The starting design is an antibody Fv set against a Gfo/Idh/MocA-like oxidoreductase N-terminal domain-containing protein.

Target: MTEQKVRWGVLATGGIAATFTADLVDLPDAEVVAVASRSAEPAKAFAERFGIPRAYGDWESLAYDDGIDVVYVATRTRRTVRRPG

Starting design: VH: DVQLQESGPSLVKPSQTLSLTCSVTGDSDLGYLLSWIRKFPGNRLEYMGYVTERGSAIYNPSLKSRISITRDTSKNQYYLDLNSVTTEDTATYYCANKGLLYWGQGTLVTVSA VL: DIVLTQSPATLSVTPGNSVSLSCRASQSVRRDVHWYQQKSHESPRLLIKATSELASGIPSRFSGSGSGTDFTLSINSVETEDFGMYFCQQYRSWPYTFGGGTKLEIK

Folding the sequences together gives this model.
Amino acid sequence: MTEQKVRWGVLATGGIAATFTADLVDLPDAEVVAVASRSAEPAKAFAERFGIPRAYGDWESLAYDDGIDVVYVATRTRRTVRRPG
Amino acid sequence: DVQLQESGPSLVKPSQTLSLTCSVTGDSDLGYLLSWIRKFPGNRLEYMGYVTERGSAIYNPSLKSRISITRDTSKNQYYLDLNSVTTEDTATYYCANKGLLYWGQGTLVTVSA
Amino acid sequence: DIVLTQSPATLSVTPGNSVSLSCRASQSVRRDVHWYQQKSHESPRLLIKATSELASGIPSRFSGSGSGTDFTLSINSVETEDFGMYFCQQYRSWPYTFGGGTKLEIK
């Protein structure tokens, strides 16, 4: 069945982000489609590690990515933020 | 740098299981999510599936009843098993990371009676 | 599954001229298209990420554009090393799918 997966974006690339992303990529009903950090290099390295197709060097670009259903904010104050399609 | 190398038989009979190995050397971070892709005669490419660093596998629905992708972390090797093959499974098989940045050399598998 | 249709199937060009290759998706993939080059007896090589981002080590004569359903790979001043197959790939929806390819050959 080709059911629609929940498409996740991950904000930040630290250890908490990595742990959460590793959990997400194991789930059959979730897909991590984007990651953002404050600069391009950490985002690109994180994306290569987890096979994430889109990497942003700024947080604002993640907010404009309409391919994301839910954002996990993996900064000092962690939270999940739903995005309208 | 990451290097990927496919190995396995080049000829498989119909109804048997096609079994391939991908050996990964170099930076271990890029070997955690590994994919199998095949290219049919006539240049059609198919993304078969991938396996995660914790061993979960995600398969193309077109293959899910026949395909198994697994890994052995102690050997840094990844395995493709494709059951009940027919001549239509004749293709060049590649392993690659999930983002398809790094590819193995490919191995041609012919399914013939 | 999202079907990607590439045209033309074969494109003959004299080195030094410029070309454009088309990829059309059966439904919107936003900007989630990669392009690959594959020469004879070689593995595919990532050229363009996310519609327009040049992959590391790829010459600047390659460029990509498009959004939604229509995407273009452009090669400015084709060189003899550019001949081979070109594939687009969408990564918007699982399963990820490829176009049927365009063969770039010497005229």

Structures and binding effects here are all computed predictions, not measurements. Numbering runs sequentially along each chain.

The heavy chain lies against the target's helices, with heavy Arg54 forming a salt bridge to target Asp23 and heavy Thr52 hydrogen-bonding to target Asp26. The light chain covers neighboring strands and loops, where light Asp32 pairs with target Arg54 and light Trp94 rests against target Lys5.

The first variant has lysine in place of heavy Leu30, which contacts target Glu48 from CDR-H1, and proline in place of heavy Glu53, which grazes target Arg49 and Phe50 from CDR-H2. Predicted affinity is essentially unchanged, and the start remains the running best. The Fv docks differently, with the proline against target Tyr64 and the lysine finding no lasting partner.

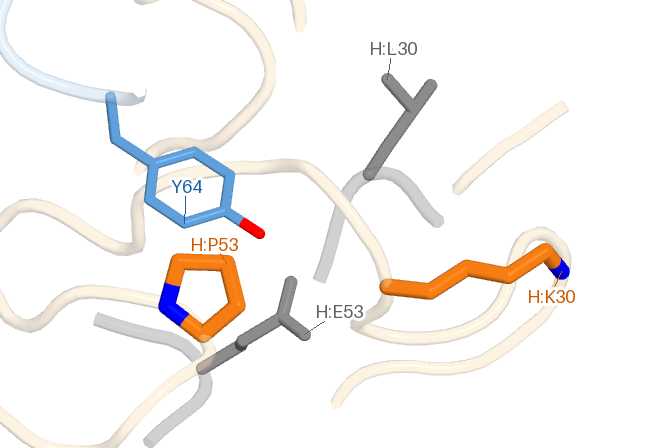
Heavy Pro53 and Lys30 with target Tyr64, old binder overlaid on the new pose; old side chains are gray, new ones orange and target residues blue. Dashes in these pictures mark polar contacts in a single prediction; the text goes by what most predictions agree on, which may be fewer bonds.

Next come asparagine in place of heavy Tyr102, which brushes target Glu48, and glutamate in place of light Asp32, the partner of target Arg54. The variant comes out behind in the prediction, with no reliable placement. Glutamate keeps the charge but may be too long for that salt bridge, though either change could be responsible.

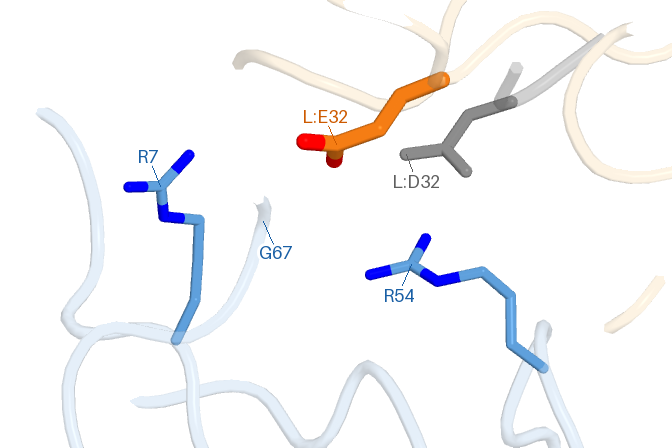
Glutamate in place of light Asp32, with target Arg7, Arg54 and Gly67.

In CDR-L3, phenylalanine goes in place of light Tyr91, which lies against target Pro53, and proline in place of light Arg92, which presses against the like-charged target Arg7. The pair is predicted to stabilize the complex greatly and becomes the running best. Phenylalanine keeps the ring contact, the proline nestles among target Glu31, Val33 and Pro53, and heavy Lys98 gains a salt bridge to target Glu31. Shedding a hydroxyl and a repulsive charge plausibly suits this partly nonpolar patch.

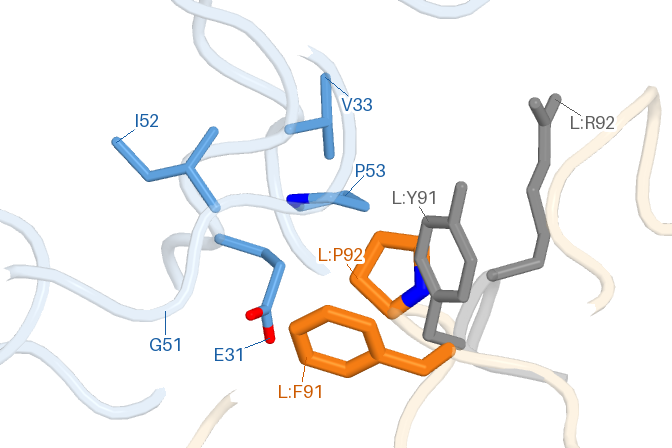
Light Phe91 and Pro92 with target Glu31, Val33 and Pro53, old binder overlaid.

The following variant puts phenylalanine in place of heavy Tyr32, now against target Arg49, and arginine in place of light Pro92, which meets target Glu31, Val33 and Pro53. It comes out about level in the prediction and is not kept. The ring still meets target Arg49, while the arginine returns beside target Arg7 and heavy Lys98 loses its salt bridge. This hints that light Phe91 supplied much of the earlier gain.

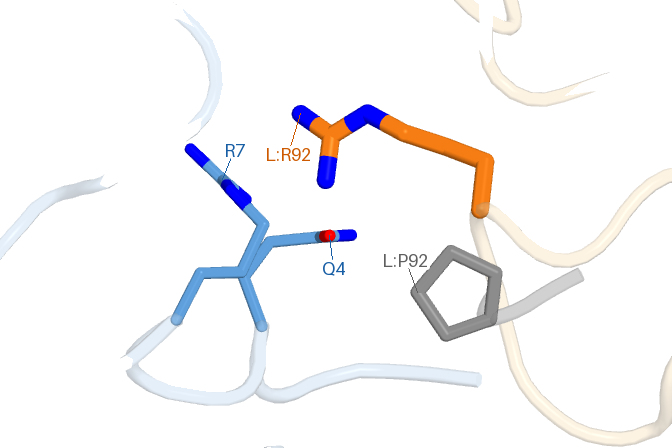
Light Arg92 with target Gln4 and Arg7, old binder overlaid.

In CDR-H2, tryptophan goes in place of heavy Tyr50, which skims target Lys5 and Glu31, and tyrosine in place of heavy Thr52, which touches target Val25 and hydrogen-bonds to target Asp26. Predicted affinity decreases sharply. No dependable arrangement emerges, perhaps because the larger rings crowd the helix that threonine fits closely.

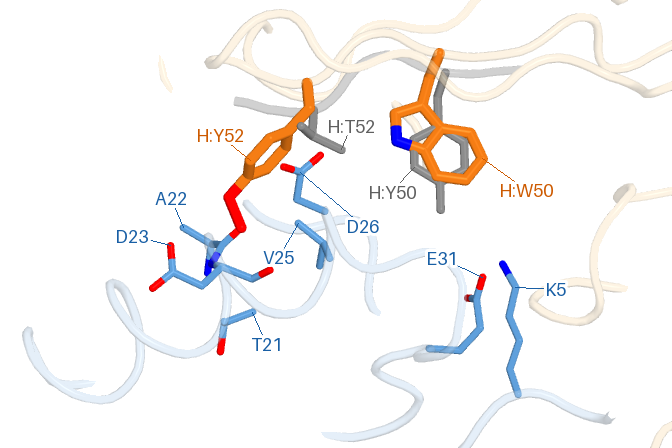
Heavy Trp50 and Tyr52 with target Lys5, Val25, Asp26 and Glu31.

Another variant has proline in place of heavy Glu53, lightly touching target Ala22, Arg49 and Phe50, and tyrosine in place of light Phe91, against target Pro53. It is predicted to bind far more weakly. The proline reaches target Val25 and the tyrosine keeps the ring contact, but the Fv shifts, and heavy Tyr32, Arg54 and Lys98 lose contacts. The restored hydroxyl may fit poorly, though its effect is not isolated.

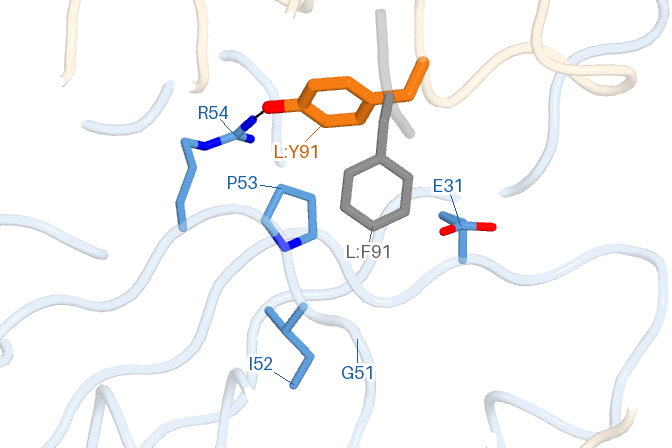
Tyrosine in place of light Phe91, with target Glu31, Gly51 and Pro53.

Threonine in place of the loosely engaged heavy Glu53 is paired with arginine in place of heavy Lys98, which binds target Glu31 and the backbone of target Gly51 from CDR-H3. These changes are predicted to destabilize the complex severely. Threonine has no stable contact, and arginine bonds to the backbone of target Phe50 and Gly51 without pairing with Glu31. Keeping the positive charge is apparently not enough.

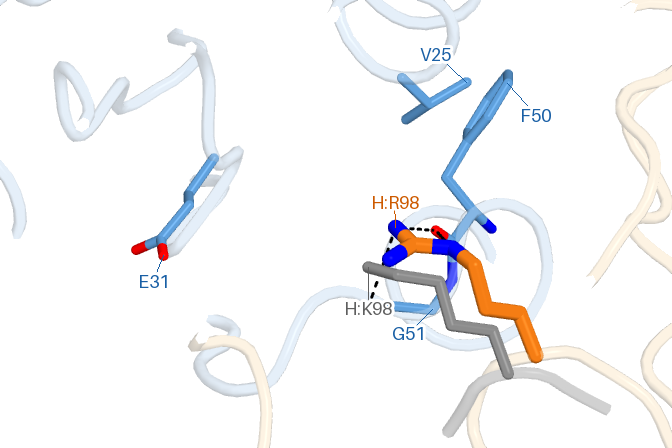
Arginine in place of heavy Lys98, with target Glu31, Phe50 and Gly51.

Threonine then goes in place of heavy Leu30, which now has no regular partner, and aspartate in place of heavy Tyr50, at the edge of target Lys5 and Glu31. The variant falls far behind in the prediction. Its placement is uncertain; aspartate may be repelled by target Glu31, or the missing ring may leave the binder's own loops unsupported.

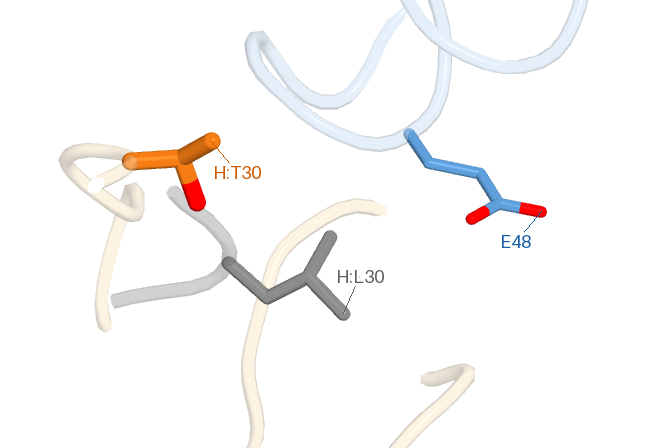
Heavy Thr30 with target Glu48, the variant overlaid on the earlier pose.

The next changes are phenylalanine in place of heavy Leu101, against target Glu48, and isoleucine in place of light Pro92, against target Glu31, Val33 and Pro53. A large decrease in predicted affinity follows. Phenylalanine retains its partner, but isoleucine only brushes target Arg7. Nonpolar character alone does not seem to reproduce proline's fit.

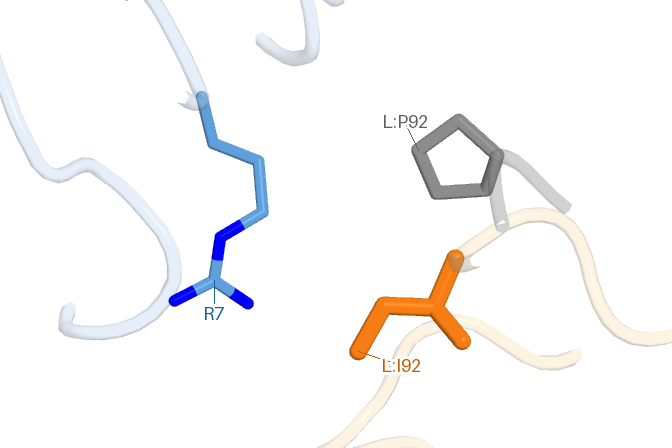
Light Ile92 with target Arg7, old binder overlaid.

In CDR-H1, arginine goes in place of the unengaged heavy Leu30, and tryptophan in place of heavy Tyr32, which rests against target Arg49. This variant is predicted to bind more tightly and becomes the running best. The contacts do not explain why: the arginine sits near the like-charged target Arg49, the tryptophan scarcely reaches that residue, and light Arg30 loses a salt bridge to target Asp66.

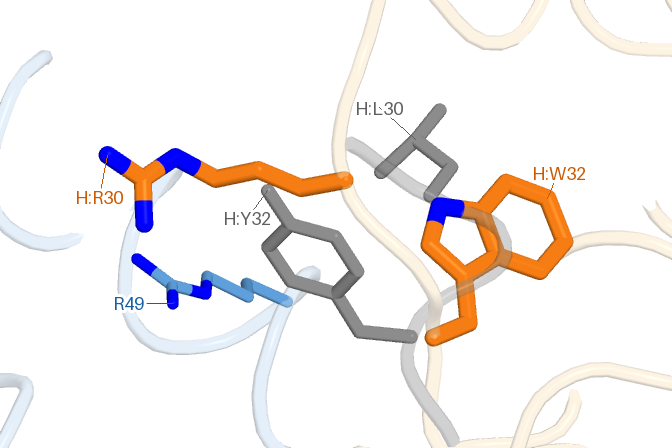
Heavy Arg30 and Trp32 with target Arg49, old binder overlaid.

Phenylalanine in place of heavy Gly31, which has no consistent contact, comes with proline in place of heavy Glu53, now salt-bridged to target Arg49 and touching target Phe50. Predicted affinity increases, and both changes join the running best. The proline settles against target Ala22 and Val25, the phenylalanine grazes target Glu48 and Arg49, and heavy Arg30 and Trp32 gain backbone hydrogen bonds to the backbone of target Arg49. A closer fit seems to outweigh the lost salt bridge. Since this proline brought no gain in earlier pairings, its surroundings probably matter.

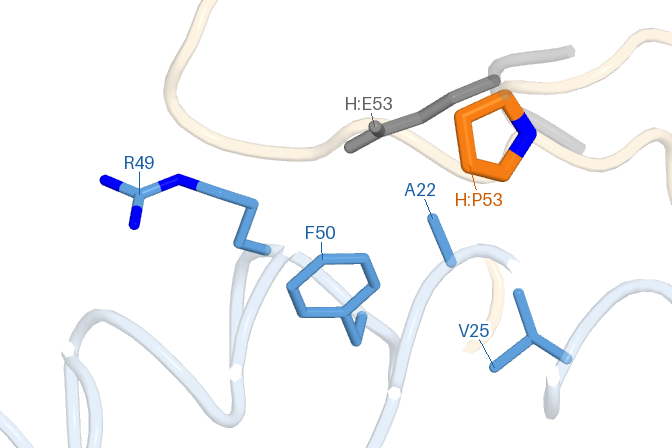
Proline in place of heavy Glu53, with target Ala22, Val25, Arg49 and Phe50.

Asparagine goes in place of heavy Trp32, which covers target Arg49 and Phe50, and tyrosine in place of light Pro92, beside target Glu31, Val33 and Pro53. The prediction puts this variant far behind. The Fv adopts another orientation, with asparagine disengaged and tyrosine against target Arg7, hydrogen-bonding through its backbone. Giving up close nonpolar contacts on both chains is a likely cause.

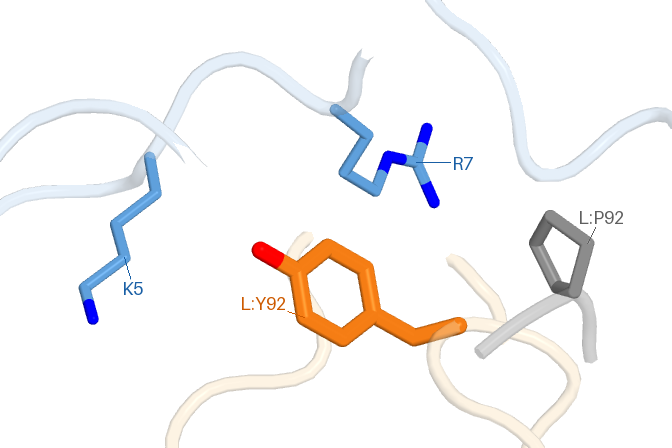
Light Tyr92 with target Lys5 and Arg7, old binder overlaid.

Threonine goes in place of heavy Arg54, which pairs with target Asp23, bonds to the backbone of target Thr19 and lies along target Ala22 and Asp26. With it comes leucine in place of heavy Ile58, just touching target Lys5 and Val25. Predicted affinity drops steeply. The model finds no convincing pose, plausibly because threonine lacks the reach and charge for this acidic helix.

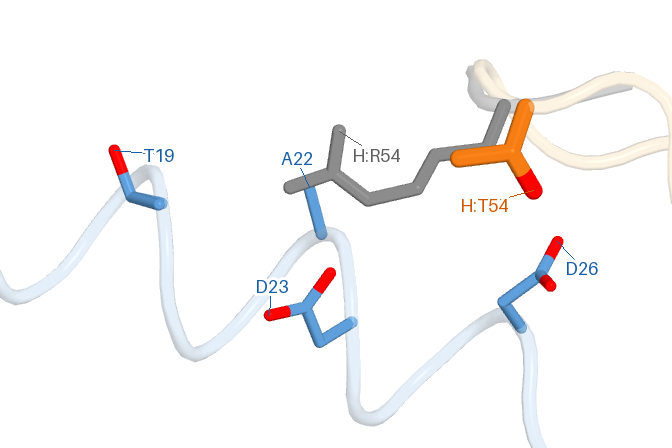
Heavy Thr54 with target Thr19, Ala22, Asp23 and Asp26, overlaid on the earlier pose.

Next are threonine in place of heavy Arg30, backbone-bonded to target Arg49, and lysine in place of light Pro92, seated among target Glu31, Val33 and Pro53. Together they are predicted to destabilize the complex greatly. Both new residues make only glancing contact, and heavy Trp32 and Arg54 lose hydrogen bonds to the target's backbone, suggesting that the loosening spreads.

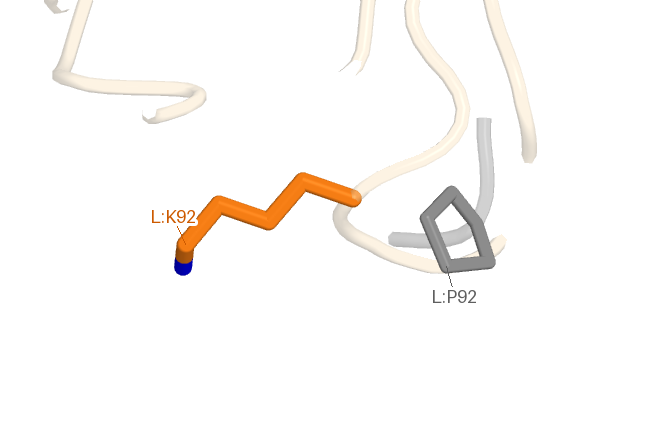
Light Lys92, old binder overlaid, with no target residue close enough to draw.

Methionine goes in place of both heavy Tyr50, which skims target Lys5, Val25 and Glu31, and heavy Arg54, the partner of target Asp23. The variant is predicted to bind much more weakly. It has no trustworthy placement. Methionine is long but cannot form arginine's salt bridge, and losing the tyrosine may also contribute.

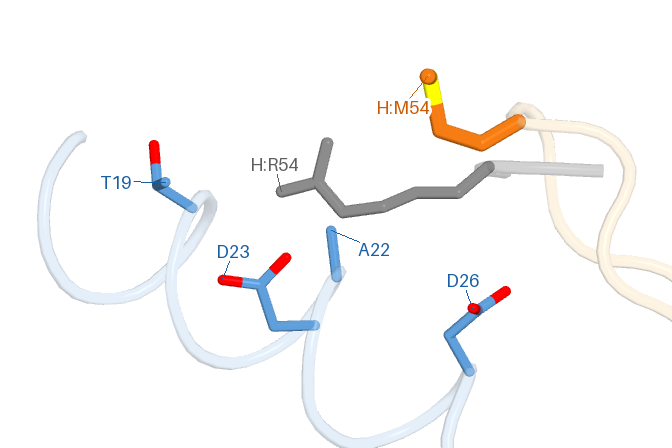
Heavy Met54 with target Thr19, Ala22, Asp23 and Asp26, overlaid on the earlier pose.

The best design overall carries heavy Arg30, Phe31, Trp32 and Pro53 with light Phe91 and Pro92. It is predicted to bind far more tightly than the start, with a confidently modeled interface.

Final design: VH: DVQLQESGPSLVKPSQTLSLTCSVTGDSDRFWLLSWIRKFPGNRLEYMGYVTPRGSAIYNPSLKSRISITRDTSKNQYYLDLNSVTTEDTATYYCANKGLLYWGQGTLVTVSA VL: DIVLTQSPATLSVTPGNSVSLSCRASQSVRRDVHWYQQKSHESPRLLIKATSELASGIPSRFSGSGSGTDFTLSINSVETEDFGMYFCQQFPSWPYTFGGGTKLEIK

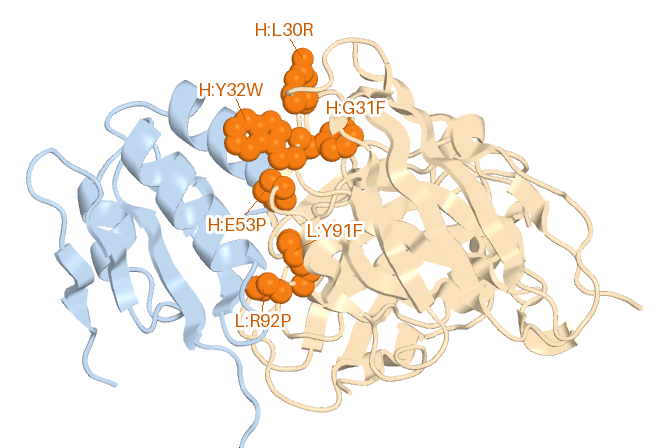
The final complex, target pale blue and binder pale orange, with side chains that differ from the start as orange spheres.

The predictions favor polar anchors around close nonpolar contacts. On the target's acidic helix, that means heavy Arg54 for Asp23, the small heavy Thr52 for Asp26, and heavy Pro53 against Ala22 and Val25. Target Arg49 and Phe50 suit an aromatic residue at heavy 32 and backbone hydrogen bonds from CDR-H1. Target Glu31 is served by heavy Lys98, and target Arg54 by light Asp32. Target Pro53 favors phenylalanine at light 91, with proline beside it at 92, where arginine is also tolerated.

The predictions argue against removing the charge at heavy 54, enlarging heavy 52, replacing heavy Tyr50 or Lys98, restoring the hydroxyl at light 91, or putting isoleucine, tyrosine or lysine at light 92. Every variant carries paired changes, so these single-position preferences remain inferences.